# Fitting a minibinder to a hydrophobic patch ringed by charge

This site poses a mixed chemical problem. A target helix exposes leucine, tyrosine and phenylalanine among several glutamates, with a lysine and an aspartate nearby. A binder has to cover the oily surface without leaving charged groups deprived of water and of partners.

The target is a nucleotidyltransferase domain-containing protein from the Terrabacteria group: MGAEGAREPVTAGAENAPHTGATGIPDQVRSALRACFQAYPWVKRVLVFGSRARGDAEERSDIDLAVEAPGASEHQWLELYFAIEELDTLLKIDLVRLEHASDELRREILSHGVTVYERS

The starting design is a helical minibinder of 64 residues: HLTRAERIANLMFRVYKRVKGQVPLEITLDHIQSMAERQAGDPEKYDAYKEAVDIQIERVKAAQ

Folding the sequences together gives this model.
């Protein structure tokens, strides 16, 4: 009664959950993010980190993104942040500029981050 | 019930809070003003938009 139910409910919940793939980001949101980043040529690479990269995110967990944007001005950074905040999602999306992250955070991102977007 | 101008102004304040410590306040306020000018390209909305944005600018200044 108890033990088998625990394993089976996870599968049933997965059938109803958004598909997230390796990034832990729902496919619809990930596609919107990629389209948004494509519009900003100075964005070189974006990695998800935190719970969604670790695989322990809940459905409503924040999306933590590290953005590699060498040479971007502070105005360009703000422009991107406003664009991300306007996306049609209820999930809170936090951006960290990789070049300005603390050494500790940068090490976490580079060690455990999953690439969401990379400009070819 | 919020107008479009009020929703945009609230967005500006949310972004300010998220970038606090990453971007100097003066640059954030300049960007907010520039966004207000771009959104005010619709003359019928300008006064309401300016009022809503000015409220958020005062909140930003008070949060220092």
């Amino acid at each position: 009664m108890g033990a088998e139910g625990a394993r089976e409910p996870v599968t049933a919940g997965a059938e109803n959950a958004p598909h997230t793939g390796a990034t832990g980001i729902p496919d619809q949101v990930r596609s919107a993010l990629r389209a948004c980043f494509q519009a900003y040529p100075w964005v070189k690479r974006v990695l998800v980190f935190g719970s969604r990269a670790r695989g322990d995110a809940e459905e409503r967990s924040d999306i933590d993104l590290a953005v590699e944007a060498p040479g971007a001005s502070e105005h360009q950074w703000l422009e991107l942040y406003f664009a991300i905040e306007e996306l049609d999602t209820l999930l809170k999306i936090d951006l960290v500029r990789l070049e300005h992250a603390s050494d500790e955070l940068r090490r976490e991102i580079l060690s455990h981050g999953v690439t969401v977007y990379e400009r070819s | 019930h919020l107008t479009r101008a009020e929703r945009i102004a609230n967005l500006m304040f949310r972004v300010y809070k998220r970038v606090k410590g990453q971007v100097p306040l003066e640059i954030t306020l300049d960007h907010i003003q520039s966004m207000a000018e771009r959104q005010a390209g619709d003359p019928e909305k300008y006064d309401a938009y300016k009022e809503a944005v000015d409220i958020q600018i005062e909140r930003v200044k008070a949060a220092q």

All structures and binding changes described here are computed predictions, not experimental observations. Each step edits the parent sequence, meaning the best binder so far, and edits carry forward only where stated.

## The first helix and the adjoining loop

Step 1. What happens with glutamate in place of Met12, histidine in place of Arg14 and phenylalanine in place of Arg18, all in the first helix?

Prediction: The variant scores below the parent sequence. Met12 lies against target Phe82, while Arg14 and Arg18 form salt bridges with target Glu85 and Asp94, respectively. The variant cannot be placed reliably, but losing positive charge and adding an acid plausibly suits this acidic surface poorly.

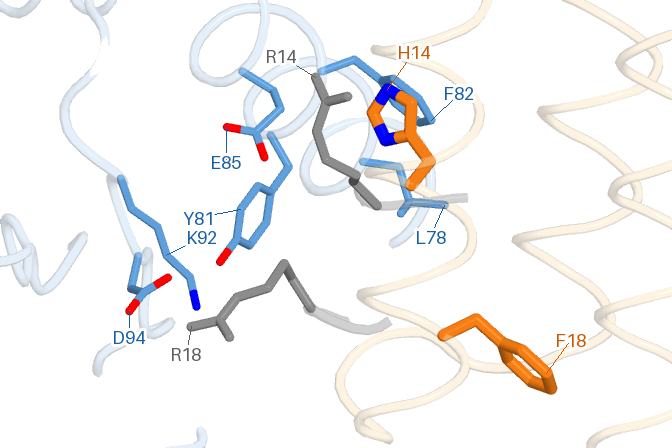
Phenylalanine in place of Arg18 and histidine in place of Arg14 are overlaid on the parent pose near target Tyr81, Glu85 and Asp94, with old side chains gray, new ones orange and target residues blue. Dashes in these pictures mark polar contacts in a single prediction; only those that persist from model to model count as bonds in the text.

Step 2. How does leucine in place of Pro24, in the loop, fare?

Prediction: Predicted affinity falls. Pro24 rests against target Glu74, and the leucine's position is uncertain. Proline restricts the backbone, so it may help shape the turn between the helices.

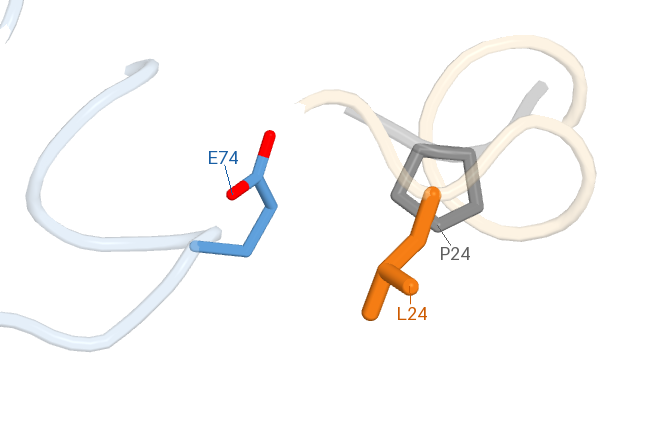
Leucine in place of Pro24 is shown with target Glu74.

Step 3. What does proline in place of Arg18 do?

Prediction: The edit is computed to be unfavorable. Arg18 lies along target Tyr81 and Lys92 and pairs with Asp94. No dependable pose emerges, but proline lacks that reach and charge and may also distort the helix.

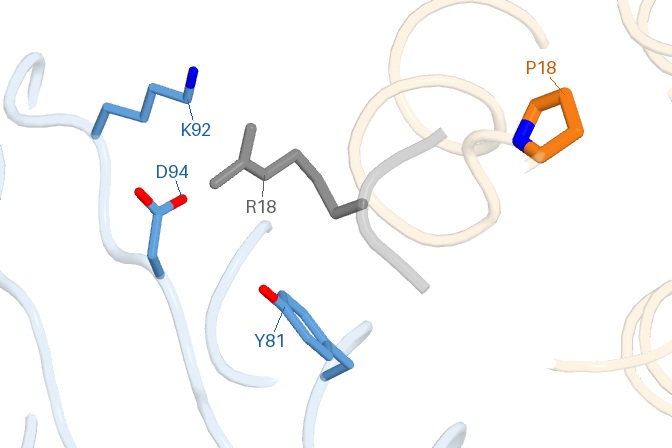
Proline in place of Arg18 is overlaid on the parent pose near target Tyr81, Lys92 and Asp94.

Step 4. What about leucine in place of Met12?

Prediction: This scores below the parent sequence. The new contacts are unresolved. Both residues are hydrophobic, so methionine's flexible, unbranched chain may simply fit target Phe82 better.

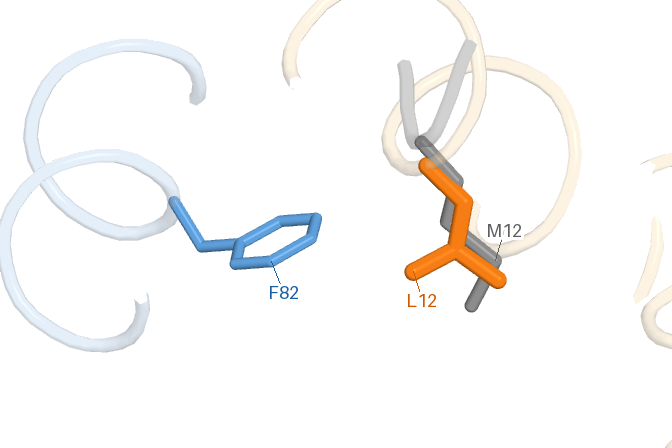
Leucine in place of Met12 is shown with target Phe82.

Step 5. What follows from histidine in place of Met12 and alanine in place of Gln22?

Prediction: Predicted affinity falls. Histidine is more polar than the methionine touching target Phe82, and alanine cannot make the loop glutamine's side-chain hydrogen bond to target Trp77. With no reliable pose, either edit could be responsible.

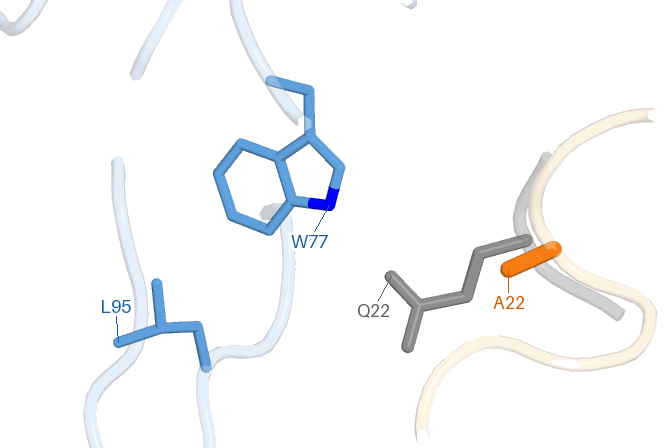
Alanine in place of Gln22 is overlaid on the parent pose near target Trp77 and Leu95.

## The helix pair across the target's face

Step 6. How does the binder respond to glutamate in place of Arg14, leucine in place of Gln22 and leucine in place of Met35?

Prediction: The combination is computed to be unfavorable. The original residues contact target Glu85, Trp77 and Phe82, respectively, and the new arrangement is uncertain. Repulsion from Glu85, a missing hydrogen bond and altered packing in the second helix could all contribute.

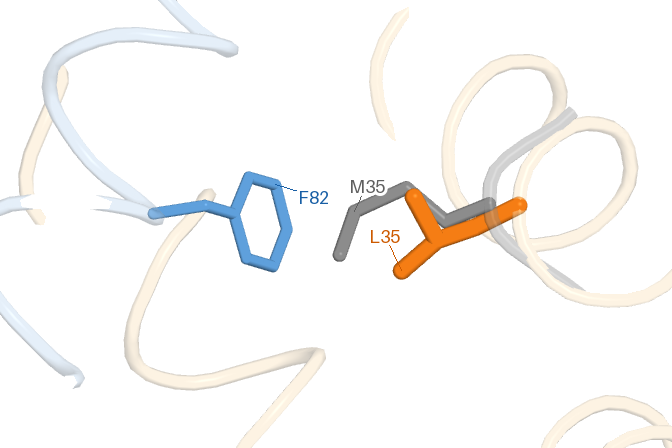
Leucine in place of Met35 is overlaid on the parent pose near target Phe82.

Step 7. What happens with tyrosine in place of Arg14 and phenylalanine in place of Thr28?

Prediction: Predicted affinity rises sharply, and both edits carry forward. In the second helix, Thr28 only grazes target Leu78, whereas Phe28 presses against Leu78 and Phe82, plausibly burying more oily surface. Tyr14 touches target Glu85 but gives up the salt bridge. Elsewhere, binder Arg4 pairs with target Glu86, Arg18 hydrogen-bonds to the target Ile93 backbone and His31 to target His75, while Leu11 leaves target Phe82. This step alone cannot divide the credit.

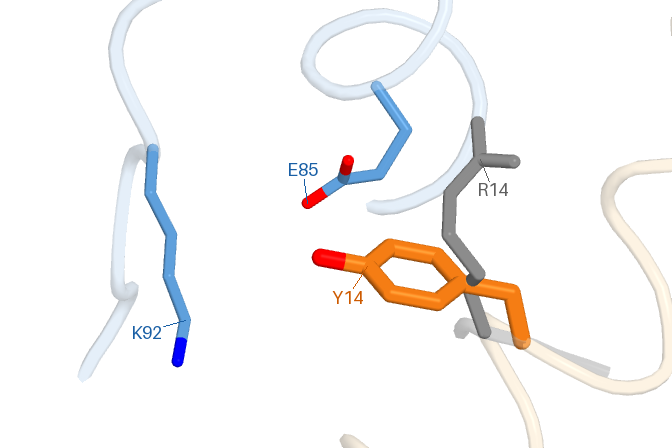
Tyrosine in place of Arg14 is shown with target Glu85 and Lys92.

Step 8. What about alanine in place of Arg18 and isoleucine in place of Met35?

Prediction: The pair scores far below the parent sequence. Arg18 now reaches target Glu85 as well as Asp94 and the Ile93 backbone, interactions alanine cannot supply. Branched isoleucine may also fit target Phe82 less well, though the variant has no settled pose.

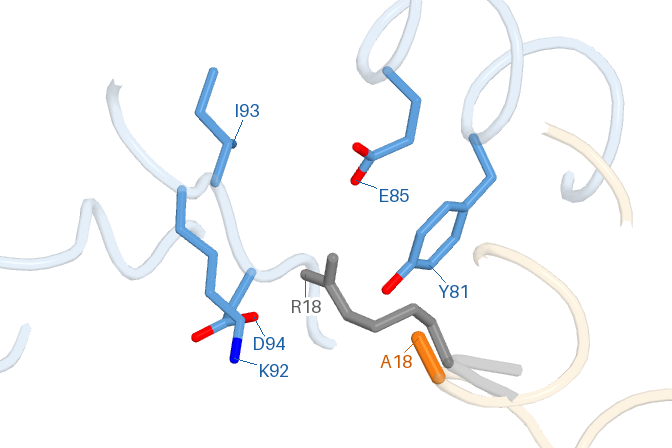
Alanine in place of Arg18 is overlaid on the parent pose near target Glu85, Ile93 and Asp94.

Step 9. How do arginine in place of Ile8, tyrosine in place of Arg18 and arginine in place of His31 fare?

Prediction: Predicted affinity falls steeply. Ile8 touches target Glu86, and His31 nestles among target His75, Leu78, Glu79 and Phe82. The new contacts are unknown, but arginine may crowd the histidine's niche, and tyrosine cannot keep Arg18's salt bridges.

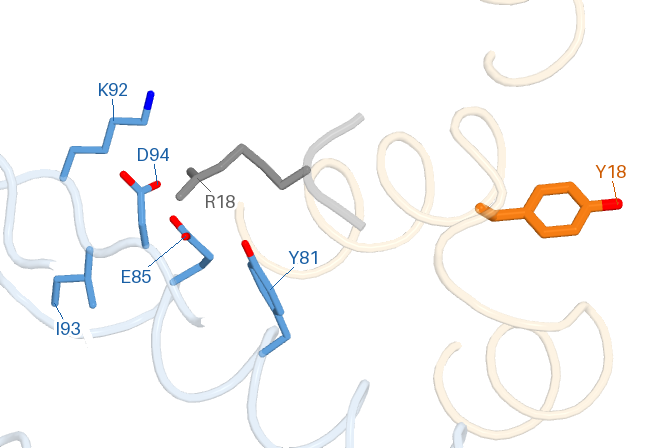
Tyrosine in place of Arg18 is overlaid on the parent pose near target Tyr81, Glu85 and Asp94.

Step 10. What follows from lysine in place of Arg4, tyrosine in place of Arg18 and threonine in place of Val19?

Prediction: The set is computed to be strongly unfavorable. Lysine could still pair with target Glu86, but position 18 loses its charge, and a hydroxyl enters where Val19 meets target Leu78 and Tyr81. No trustworthy pose shows which matters most.

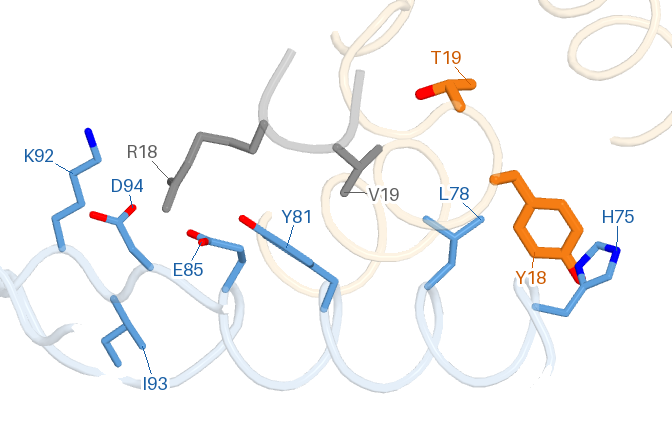
Tyrosine in place of Arg18 and threonine in place of Val19 are overlaid on the parent pose near target Leu78, Tyr81 and Asp94.

Step 11. What does threonine in place of Val19 do alone?

Prediction: It scores far below the parent sequence. Threonine has nearly valine's shape, with a hydroxyl replacing a methyl. Although the pose is uncertain, this suggests that polarity is costly against target Leu78 and Tyr81.

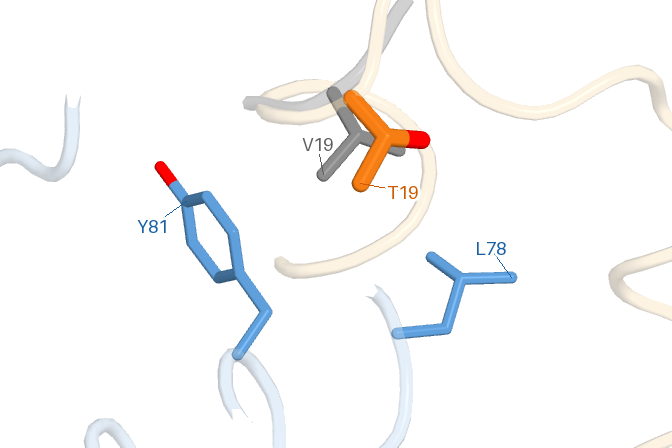
Threonine in place of Val19 is overlaid on the parent pose near target Leu78 and Tyr81.

## Around target Phe82 and Glu85

Step 12. How does threonine in place of Ile32, in the second helix, fare?

Prediction: The edit is computed to be favorable and is kept. Ile32 lies against target Phe82, which threonine only brushes. Binder Leu11 regains Phe82 and Asp30 hydrogen-bonds to target His75, while Arg4's salt bridge and Arg18's bond to the target backbone disappear. The binder may settle differently, but these mixed changes do not clearly explain the gain.

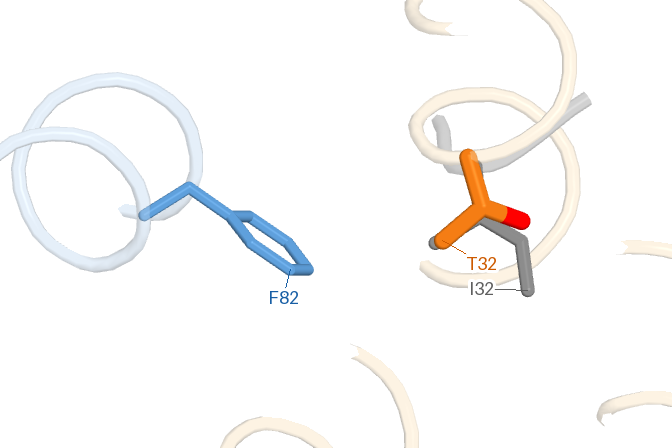
Threonine in place of Ile32 is shown with target Phe82.

Step 13. What happens with arginine in place of Tyr14?

Prediction: Predicted affinity rises, and arginine stays. It preserves the packing against target Glu85 and restores the salt bridge, the likely source of the gain. This reversal also points to Phe28 as the helpful edit in step 7.

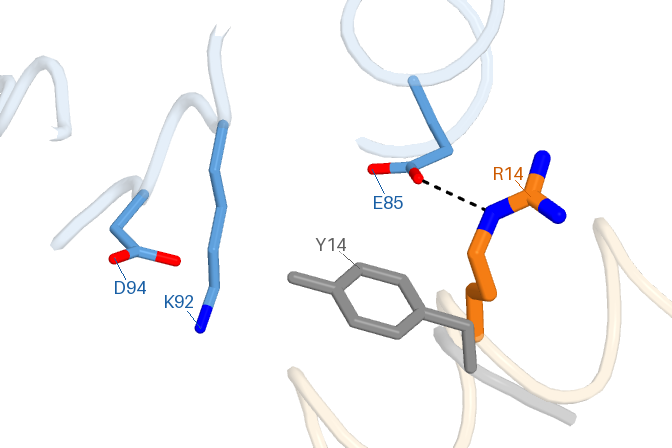
Arginine in place of Tyr14 is shown with target Glu85, Lys92 and Asp94.

Step 14. What about valine in place of Arg18 and glutamate in place of His31?

Prediction: The variant scores far below the parent sequence. Valine cannot bridge to target Glu85 or Asp94, and glutamate replaces the histidine bonded to target His75 with an acid that Glu79 may repel. Without a reliable pose, both explanations remain tentative.

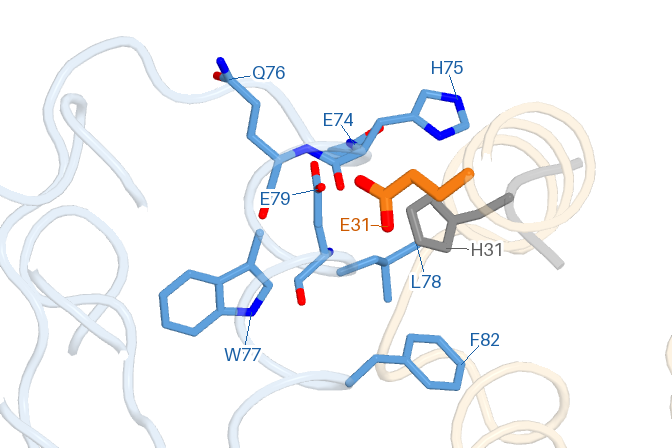
Glutamate in place of His31 is overlaid on the parent pose near target His75, Leu78, Glu79 and Phe82.

Step 15. What follows from glutamate in place of Lys17, lysine in place of Arg18 and glycine in place of Ala52?

Prediction: Together they score above the parent sequence, and all carry forward. Lys18 keeps the contacts with target Tyr81, Lys92 and Glu85, trading the Asp94 salt bridge for a hydrogen bond to the Ile93 backbone. Neither position 17 nor position 52, in the third helix, steadily touches the target before or after. Lysine is a plausible contributor, but its effect is not isolated.

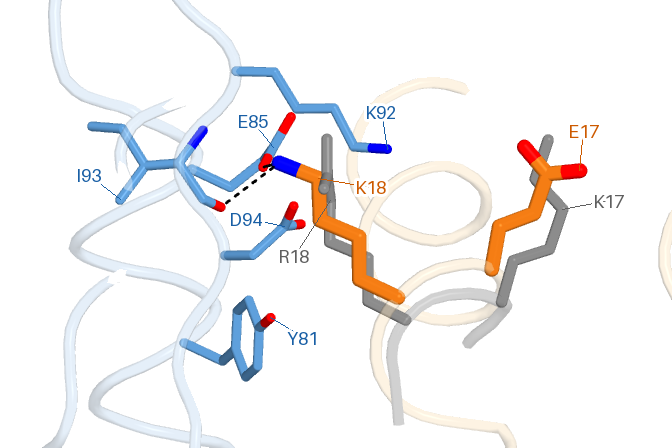
Lysine in place of Arg18 and glutamate in place of Lys17 are shown with target Tyr81, Glu85, Ile93 and Asp94.

## The aromatic patch and its polar border

Step 16. How do phenylalanine in place of Leu11, phenylalanine in place of Met12 and histidine in place of Gln22 fare?

Prediction: Predicted affinity falls. Both phenylalanines keep their predecessors' partners, including target Phe82. His22 merely skims target Glu74, losing glutamine's hydrogen bonds to Trp77 and the Leu95 backbone, and binder Lys18 leaves target Lys92. The larger rings apparently do not offset those losses.

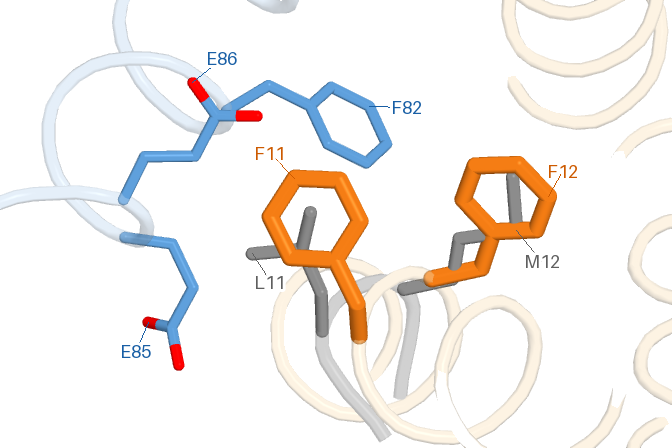
Phenylalanines in place of Leu11 and Met12 are shown with target Phe82, Glu85 and Glu86.

Step 17. What does tryptophan in place of Phe28 do?

Prediction: Predicted affinity is about unchanged, so Phe28 stays. Either ring covers target Leu78 and Phe82. Binder Ile27 gains contact with target Glu74 while Thr32 loses contact with Phe82, suggesting that the extra bulk only redistributes packing.

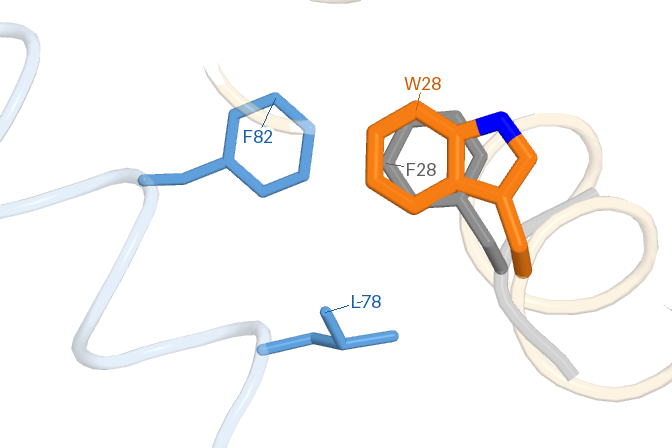
Tryptophan in place of Phe28 is shown with target Leu78 and Phe82.

Step 18. What happens with valine in place of Lys18 and methionine in place of Val23?

Prediction: The pair is computed to be strongly unfavorable. Val18 retains target Tyr81 but loses Lys92, the Glu85 salt bridge and the Ile93 hydrogen bond. In the loop, Met23 reaches target Glu74 as well as Leu78, yet binder Val19 and Gln22 lose target Tyr81 and Trp77, respectively. These losses probably outweigh the added packing.

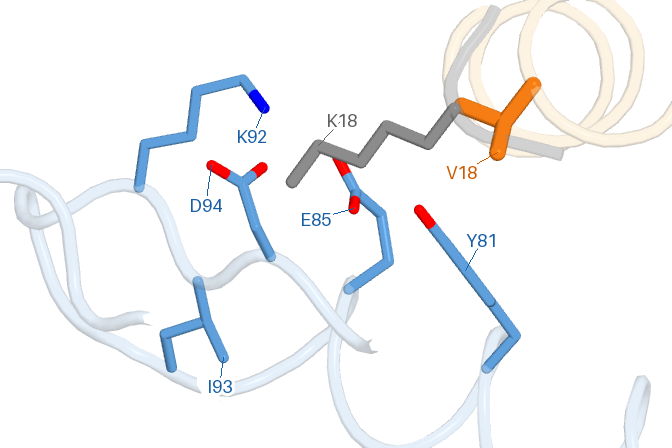
Valine in place of Lys18 is shown with target Tyr81, Glu85, Lys92 and Ile93.

Step 19. What about arginine in place of Lys18 and serine in place of Asp30?

Prediction: The variant scores about level with the parent sequence, which is retained. Arginine pairs with target Asp94 instead of Glu85, loses the Ile93 bond and sits near the like charge of Lys92. Ser30 hardly reaches target His75, to which aspartate hydrogen-bonds. The changes may offset each other or may each matter little.

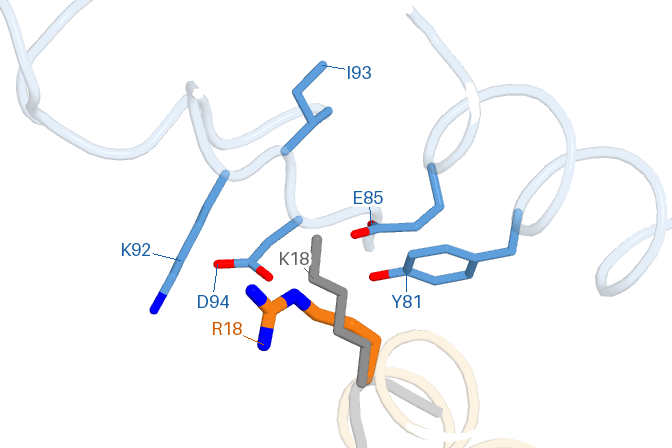
Arginine in place of Lys18 is shown with target Glu85, Lys92, Ile93 and Asp94.

## The whole interface

The best design overall comes from step 15 and scores far above the start: HLTRAERIANLMFRVYEKVKGQVPLEIFLDHTQSMAERQAGDPEKYDAYKEGVDIQIERVKAAQ

It carries glutamate in place of Lys17, lysine in place of Arg18, phenylalanine in place of Thr28, threonine in place of Ile32 and glycine in place of Ala52. Its interface is modelled with confidence.

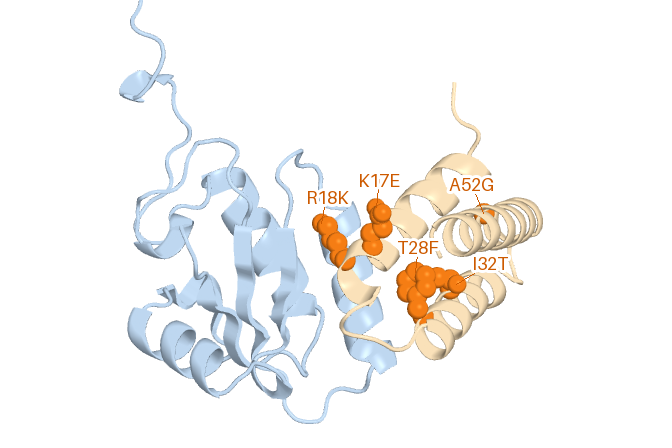
The final complex is shown with the target pale blue, the binder pale orange and side chains that differ from the start as orange spheres.

The predictions favor a hydrophobic cover over target Leu78, Tyr81 and Phe82. Binder Leu11, Met12, Val15, Val19 and Met35 supply it, together with an aromatic ring at position 28, where phenylalanine and tryptophan do about equally well. More hydrophobic bulk is not always preferred, since threonine scores above isoleucine at position 32.

Around that cover, they favor long, positive side chains facing target Glu85 and Asp94: arginine at binder position 14 and lysine or arginine at 18. They also support keeping Pro24 in the loop and, less certainly because these change only alongside other edits, the hydrogen-bonding Gln22 and His31.

The predictions argue against threonine at position 19, leucine at 12 or 24, and uncharged residues at 18. Acids at 12, 14 or 31 appear only in unfavorable combinations, which suggests keeping negative charge away from the target's glutamates.